# Minibinder variants against Pyrobaculum aerophilum Rpo11

The target was DNA-directed RNA polymerase subunit Rpo11 from Pyrobaculum aerophilum.

Target sequence: MSPVLRLEILKLDDKYLELKAKGETYTLFSPLVEYLSNDPDVEYVQFDVDHPLQENAYFKLKVKRGNPLEAIQRAVNAILSDLEELERGFFS

Starting binder sequence: MSEEEEIKREAAIKAEEFGRKLGELLGEGLSFKTAMYKFLKENRKIIDSAKSEKEREYTTRVIDYVLELNGEKLESFAQYLIDVVAGLA

A model of the two together, with the target as the first chain:
């Protein structure tokens, strides 16, 4: 099974979230960054791993409108919607 | 052993394989949707080559459960992040 994902909030305000992640991060954050980067309410989003052996990763999100958690929820919902669409196409 | 228990066990194995393959494809620059489509297409070939309708149905249910596990993983992440942030507020 995948290792436990650990999150540490480094900064949070009305429009900005920065967090540090440890554990299995690429399969979750890569699609999250992709979908957030296409969100019109997102000013910028970035996910970087500082060193392969350290496995520390940093996620930065700034929004133009709403708050960062709302943008993350929209991105997750969009990913889930795409998964449902792919499932329907797979079984047709 | 029940068929449902076998399907869940096989689906967990495939979900782990999917996670590794997804990571490789995303690292190569494919979008999440394209990477997932490729995974499903490969499993469609397995289903189409099945020698019996029972085997075809079984494999189809396994893939369906894999997709369910992926959705659950994403929802759990969103809730976990919300809980962590709420604990700081």
């Amino acid at each position: 099974m995948s290792p436990v994902l650990r999150l540490e909030i480094l900064k949070l305000d009305d429009k900005y979230l920065e967090l540090k992640a440890k554990g299995e991060t690429y399969t979750l954050f890569s699609p999250l960054v992709e979908y957030l980067s296409n969100d019109p309410d997102v000013e910028y989003v970035q996910f970087d791993v500082d060193h392969p052996l350290q496995e520390n990763a940093y996620f930065k999100l700034k929004v133009k409108r709403g708050n960062p958690l709302e943008a993350i929820q929209r991105a997750v919902n969009a990913i889930l919607s795409d998964l449902e669409e792919l499932e329907r196409g797979f079984f047709s | 052993m029940s068929e449902e228990e076998e399907i869940k066990r096989e689906a967990a194995i495939k979900a782990e394989e999917f996670g590794r393959k997804l990571g490789e494809l995303l690292g190569e620059g494919l979008s999440f949707k394209t990477a997932m489509y490729k995974f499903l297409k490969e499993n469609r070939k397995i289903i189409d080559s099945a020698k019996s309708e029972k085997e075809r149905e079984y494999t189809t249910r396994v893939i369906d459960y894999v997709l369910e596990l992926n959705g659950e993983k994403l929802e759990s992440f969103a809730q976990y992040l919300i809980d962590v942030v709420a604990g700081l507020a």

Nothing was measured in a lab, so every structure and effect described here is a computed prediction.

1. The first design made the swap F32E in binder helix 2. The phenylalanine had rested against target P31, Y35, I79 and L83, with a backbone hydrogen bond to target E34. The swap was predicted to be severely damaging, and the starting sequence remained the baseline. No reliable bound arrangement emerged, probably because a charged carboxylate could not replace a ring on this largely nonpolar patch.

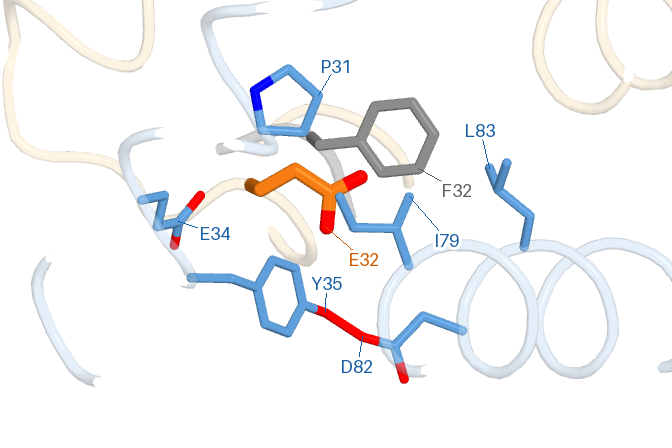
Binder swap F32E, with the old side chain in gray, the new one in orange, and target P31, E34, Y35, I79, D82 and L83 in blue. The close-ups each come from a single predicted structure, whose polar contacts are dashed; the text follows the consensus of the predictions, so the two can differ.

2. This design combined F32Q with T60D, D64F and Y80F in helix 3. F32 had covered the same patch, while binder T60 and D64 had touched target F91, with D64 near the like-charged target E87. Binder Y80 had hydrogen-bonded to the backbone of target L5 and L7. The set was predicted to be damaging and was dropped. Q32 hydrogen-bonded to target D82 but left I79 and L83, D60 and F64 still met target F91, and F80 lost its hydrogen bonds. Either loss could have contributed.

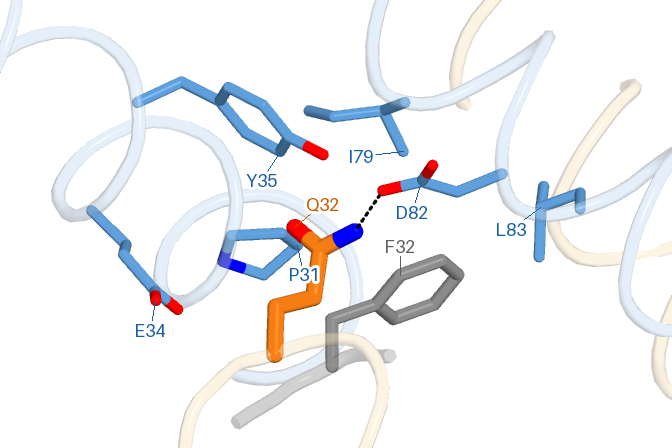
Binder swap F32Q beside target P31, Y35, I79, D82 and L83.

3. The single swap F77D replaced a helix 3 ring that had contacted target L5, L28, F29 and L32. It was predicted to be strongly advantageous and became the baseline. D77 reached only target L5 and L28, but binder L74 and L81 now also met target L28, and binder Y80 met target R6. The contacts do not readily explain so large a gain. Possibly the ring had crowded this spot, and a smaller side chain let the helix settle.

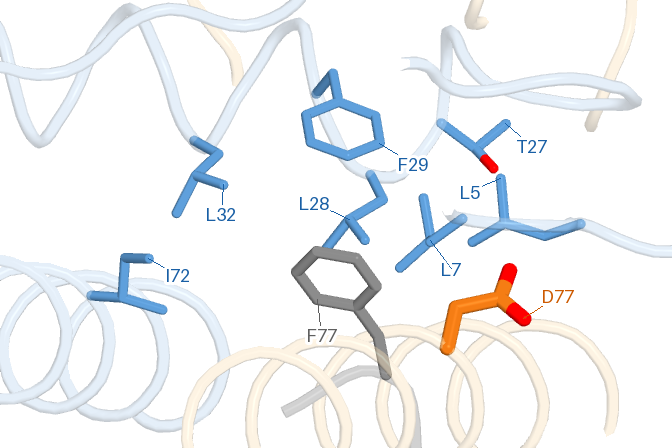
Binder swap F77D with target L5, L28, F29 and L32.

4. Next came G71R and A78F, both in helix 3. The glycine had only grazed target L83, and the alanine had touched target V76. Predicted to be advantageous, the pair joined the baseline. R71 lay along target L83 and E84 and formed a salt bridge with E87, while F78 spread across target L28, L32, V76, I79 and L80. Pairing opposite charges and filling a hydrophobic hollow were both plausible benefits, though this design did not separate them.

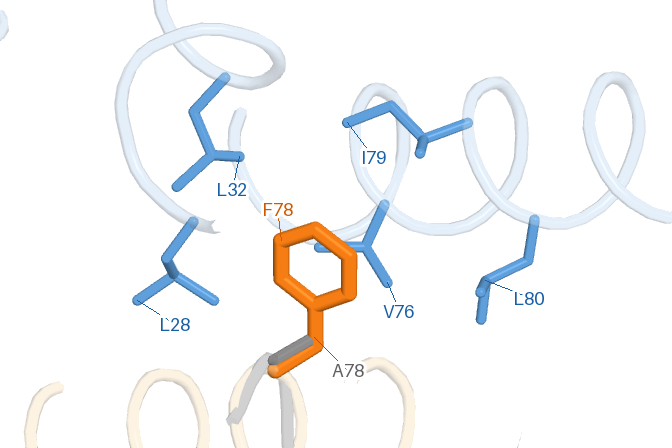
Binder swap A78F among target L28, L32, V76, I79 and L80.

5. G23A and G27K in helix 1 accompanied I63M and D64E in helix 3. Both glycines had sat at the edge of contact with target Y26, while I63 had touched target F90 and D64 target F91. The combination was predicted to be slightly advantageous, and all four swaps were carried forward. K27 now leaned on target Y26, A23 remained marginal, and M63 and E64 kept the same partners. The lysine's long hydrocarbon stem may have helped, but its effect was not isolated.

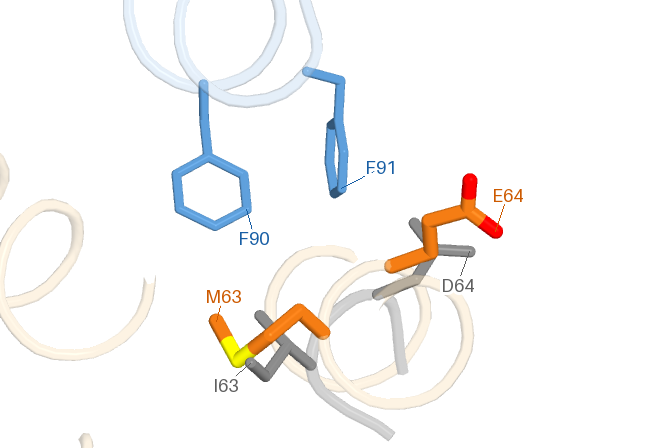
Binder swaps I63M and D64E next to target F90 and F91.

6. This design carried F32V, R44Y, I47V and M63V. In the baseline, F32 had contacted target P31, I79 and L83. The other three had gathered around target F90, with R44 hydrogen-bonded to its backbone. The swaps were predicted to be damaging, so the baseline stood. V32 lost target I79, V47 and V63 no longer reached target F90, and Y44 touched target F90 and F91 without the hydrogen bond. The valines were probably too short, although the missing bond may also have mattered.

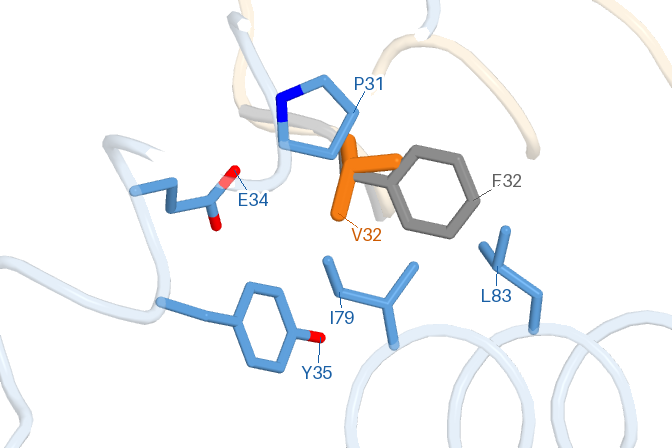
Binder swap F32V with target P31, E34, Y35, I79 and L83.

7. Y37Q changed a helix 2 residue that had no consistent target contact in the baseline. It was predicted to be tolerated, with no clear gain, and was not kept. Q37 touched target L86 while binder K33 lost its contact there, so the changes may have cancelled out.

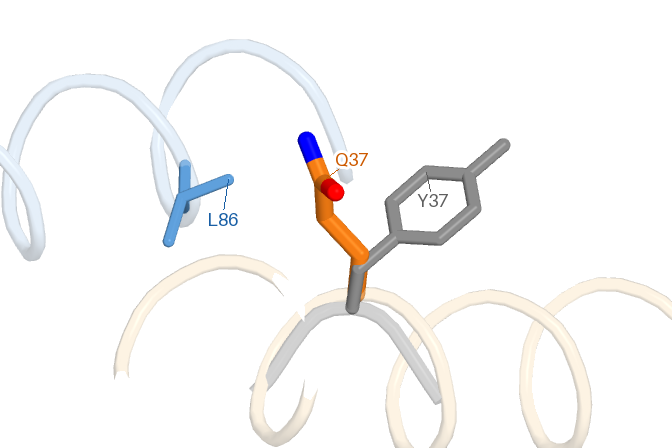
Binder swap Y37Q near target L86.

8. Helix 3 received E64D, F78A, Y80R and V85I. E64 had touched target F91, F78 had filled the hollow around target V76, Y80 had lain along target L5, R6 and L7, and V85 had met target L17 and L69. The result was predicted to be slightly damaging and was set aside. A78 retained only target V76, and R80 offered just a hydrogen bond to the target L5 backbone. D64 stayed on target F91, and I85 added target L12. Lost aromatic packing was the likely cost, perhaps partly offset by the new contacts.

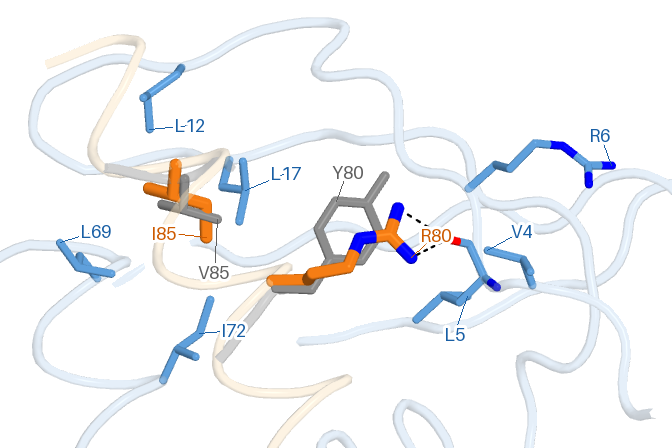
Binder swaps V85I and Y80R with target L5, R6, L12, L17 and L69.

9. Another helix 3 design grouped T60E, L67F, N70L and F78A. T60 had touched target F91, L67 had met target E87 and F91, N70 had brushed target L83, and F78 had occupied its hollow. This group was predicted to be damaging and was discarded. F67 reached target L83, L86, E87, F90 and F91, but E60 and L70 made only faint contact, and A78 again held only target V76. Both designs containing F78A fell behind, which suggested that the ring mattered without proving it.

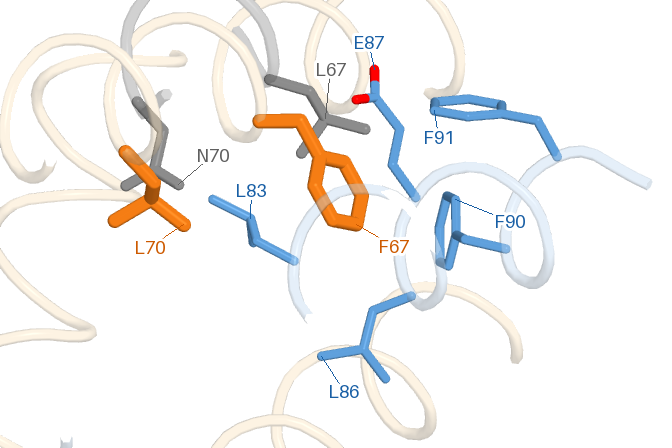
Binder swaps L67F and N70L alongside target L83, L86, E87, F90 and F91.

10. L26I in helix 1 was paired with F32W. The leucine had touched target T27, S30 and P31, and the phenylalanine target P31, I79 and L83. Together they were predicted to be tolerated, leaving the baseline unchanged. I26 contacted target Y26 and S30, while W32 kept the old ring's partners and added target S30 and Y35. Unlike glutamine or valine, tryptophan still reached target I79, consistent with a preference for a large aromatic here.

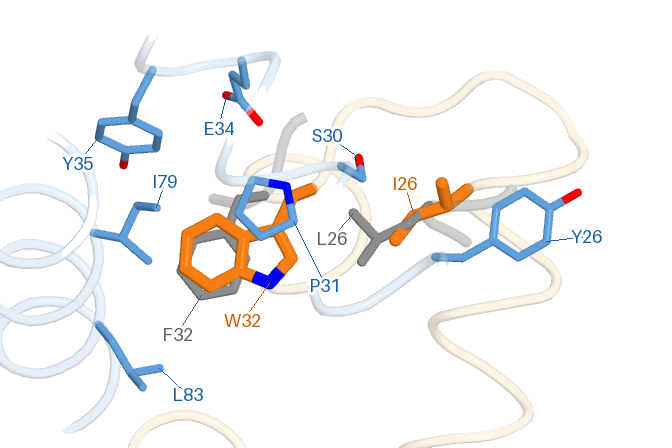
Binder swaps F32W and L26I with target Y26, S30, P31, Y35, I79 and L83.

11. T60I and D77E altered residues that had touched target F91 and L5, respectively. The prediction was that both together were tolerated but brought no benefit, and neither was retained. Each new side chain kept the same partner. Binder position 77 therefore seemed to accept either acidic residue.

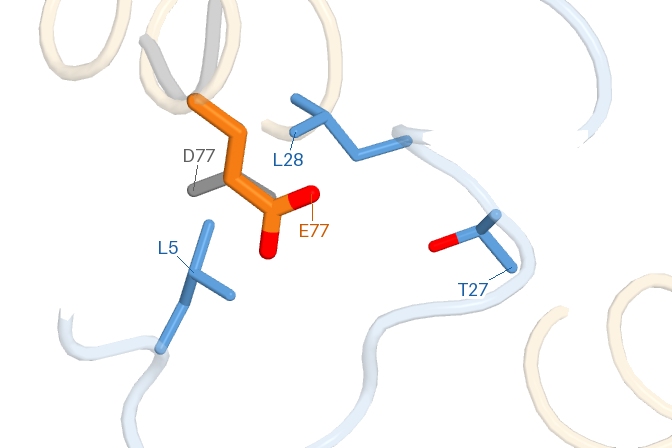
Binder swap D77E beside target L5, T27 and L28.

12. This design made D77V, F78K, L81F and A86I toward the end of helix 3. D77 had touched target L5, F78 the hollow around target V76, and L81 target L7, while A86 had skimmed target L69. It was predicted to be severely damaging and was dropped. The binder shifted on the target. K78 touched target V76 and hydrogen-bonded to N77, V77 met target L5 and L28, and I86 had no stable partner. F81 spread over target L7, L17, L19, L69 and I72. A charge at the hollow or extra bulk nearby could have displaced the helix.

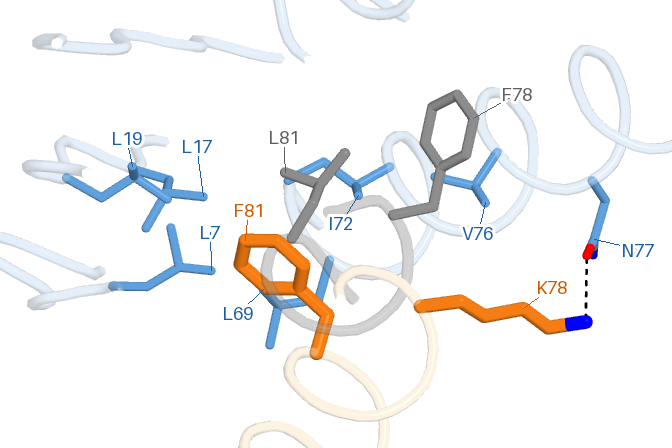
Binder swaps L81F and F78K, with the old binder laid onto the new pose, near target L7, L17, L19, L69, I72, V76 and N77.

13. L22F, R61K, F78Y and Y80R came together. L22 had touched target T27, R61 had lacked a regular partner, F78 had filled its hollow, and Y80 had followed target L5 through L7. The design was predicted to be tolerated, about level with the baseline, and was not adopted. F22 stayed on target T27, and K61 remained unengaged. Y78 kept target L28, V76 and I79 and hydrogen-bonded to the L28 backbone, while R80 bonded to the target L5 backbone. Keeping a ring at binder position 78 probably preserved the useful packing.

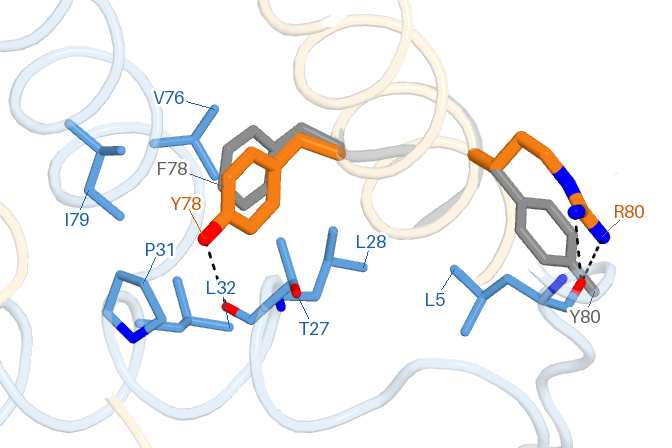
Binder swaps F78Y and Y80R with target L5, L28, L32, V76 and I79.

14. V84I enlarged a helix 3 residue that had contacted target L7 and I9. This swap was predicted to be tolerated, and the baseline stayed in place. I84 touched only target I9, while binder L81 regained target I72. The extra carbon apparently offered no net benefit.

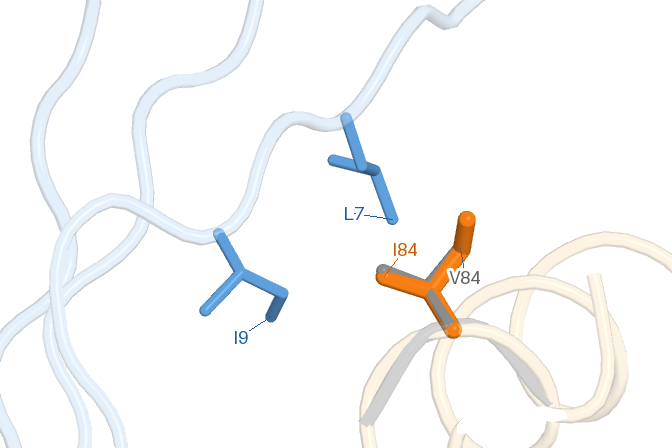
Binder swap V84I against target L7 and I9.

The best overall was design 5, which carried G23A, G27K, I63M, D64E, G71R, F77D and A78F. Together these swaps were predicted to be strongly advantageous over the start, and the interface was modelled with confidence.

Final binder sequence: MSEEEEIKREAAIKAEEFGRKLAELLKEGLSFKTAMYKFLKENRKIIDSAKSEKEREYTTRVMEYVLELNREKLESDFQYLIDVVAGLA

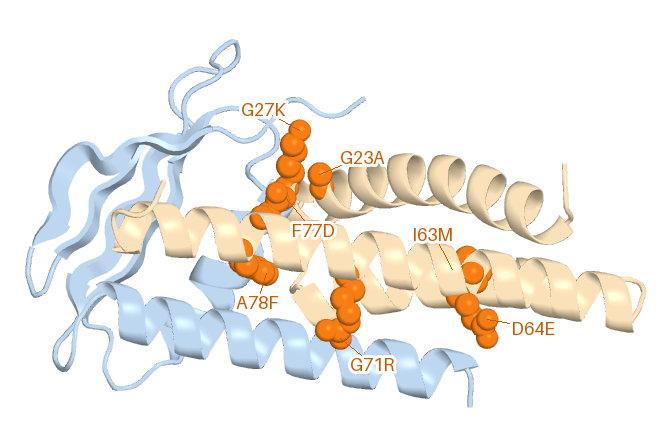
The final complex, with the target in pale blue, the binder in pale orange, and side chains that differ from the start as orange spheres.

The predictions favored aromatic anchors at two binder positions: phenylalanine or tryptophan at 32, against target P31, I79 and L83, and phenylalanine or tyrosine at 78, against target L28, V76 and I79. At binder position 77 they strongly preferred aspartate to phenylalanine, and also tolerated glutamate. Single swaps supported the importance of positions 32 and 77, whereas the case for 78 rested on combined swaps, as did that for binder R71 and its salt bridge to target E87.

Around these anchors, the favored design covered target F90 with binder L40, R44, I47 and M63, and lined target L7, I9 and L17 with binder Y80, L81, V84 and V85. The predictions argued most clearly against glutamate at binder position 32 and phenylalanine at 77. More tentatively, they disfavored glutamine or valine at 32, alanine or lysine at 78, and shorter side chains around target F90.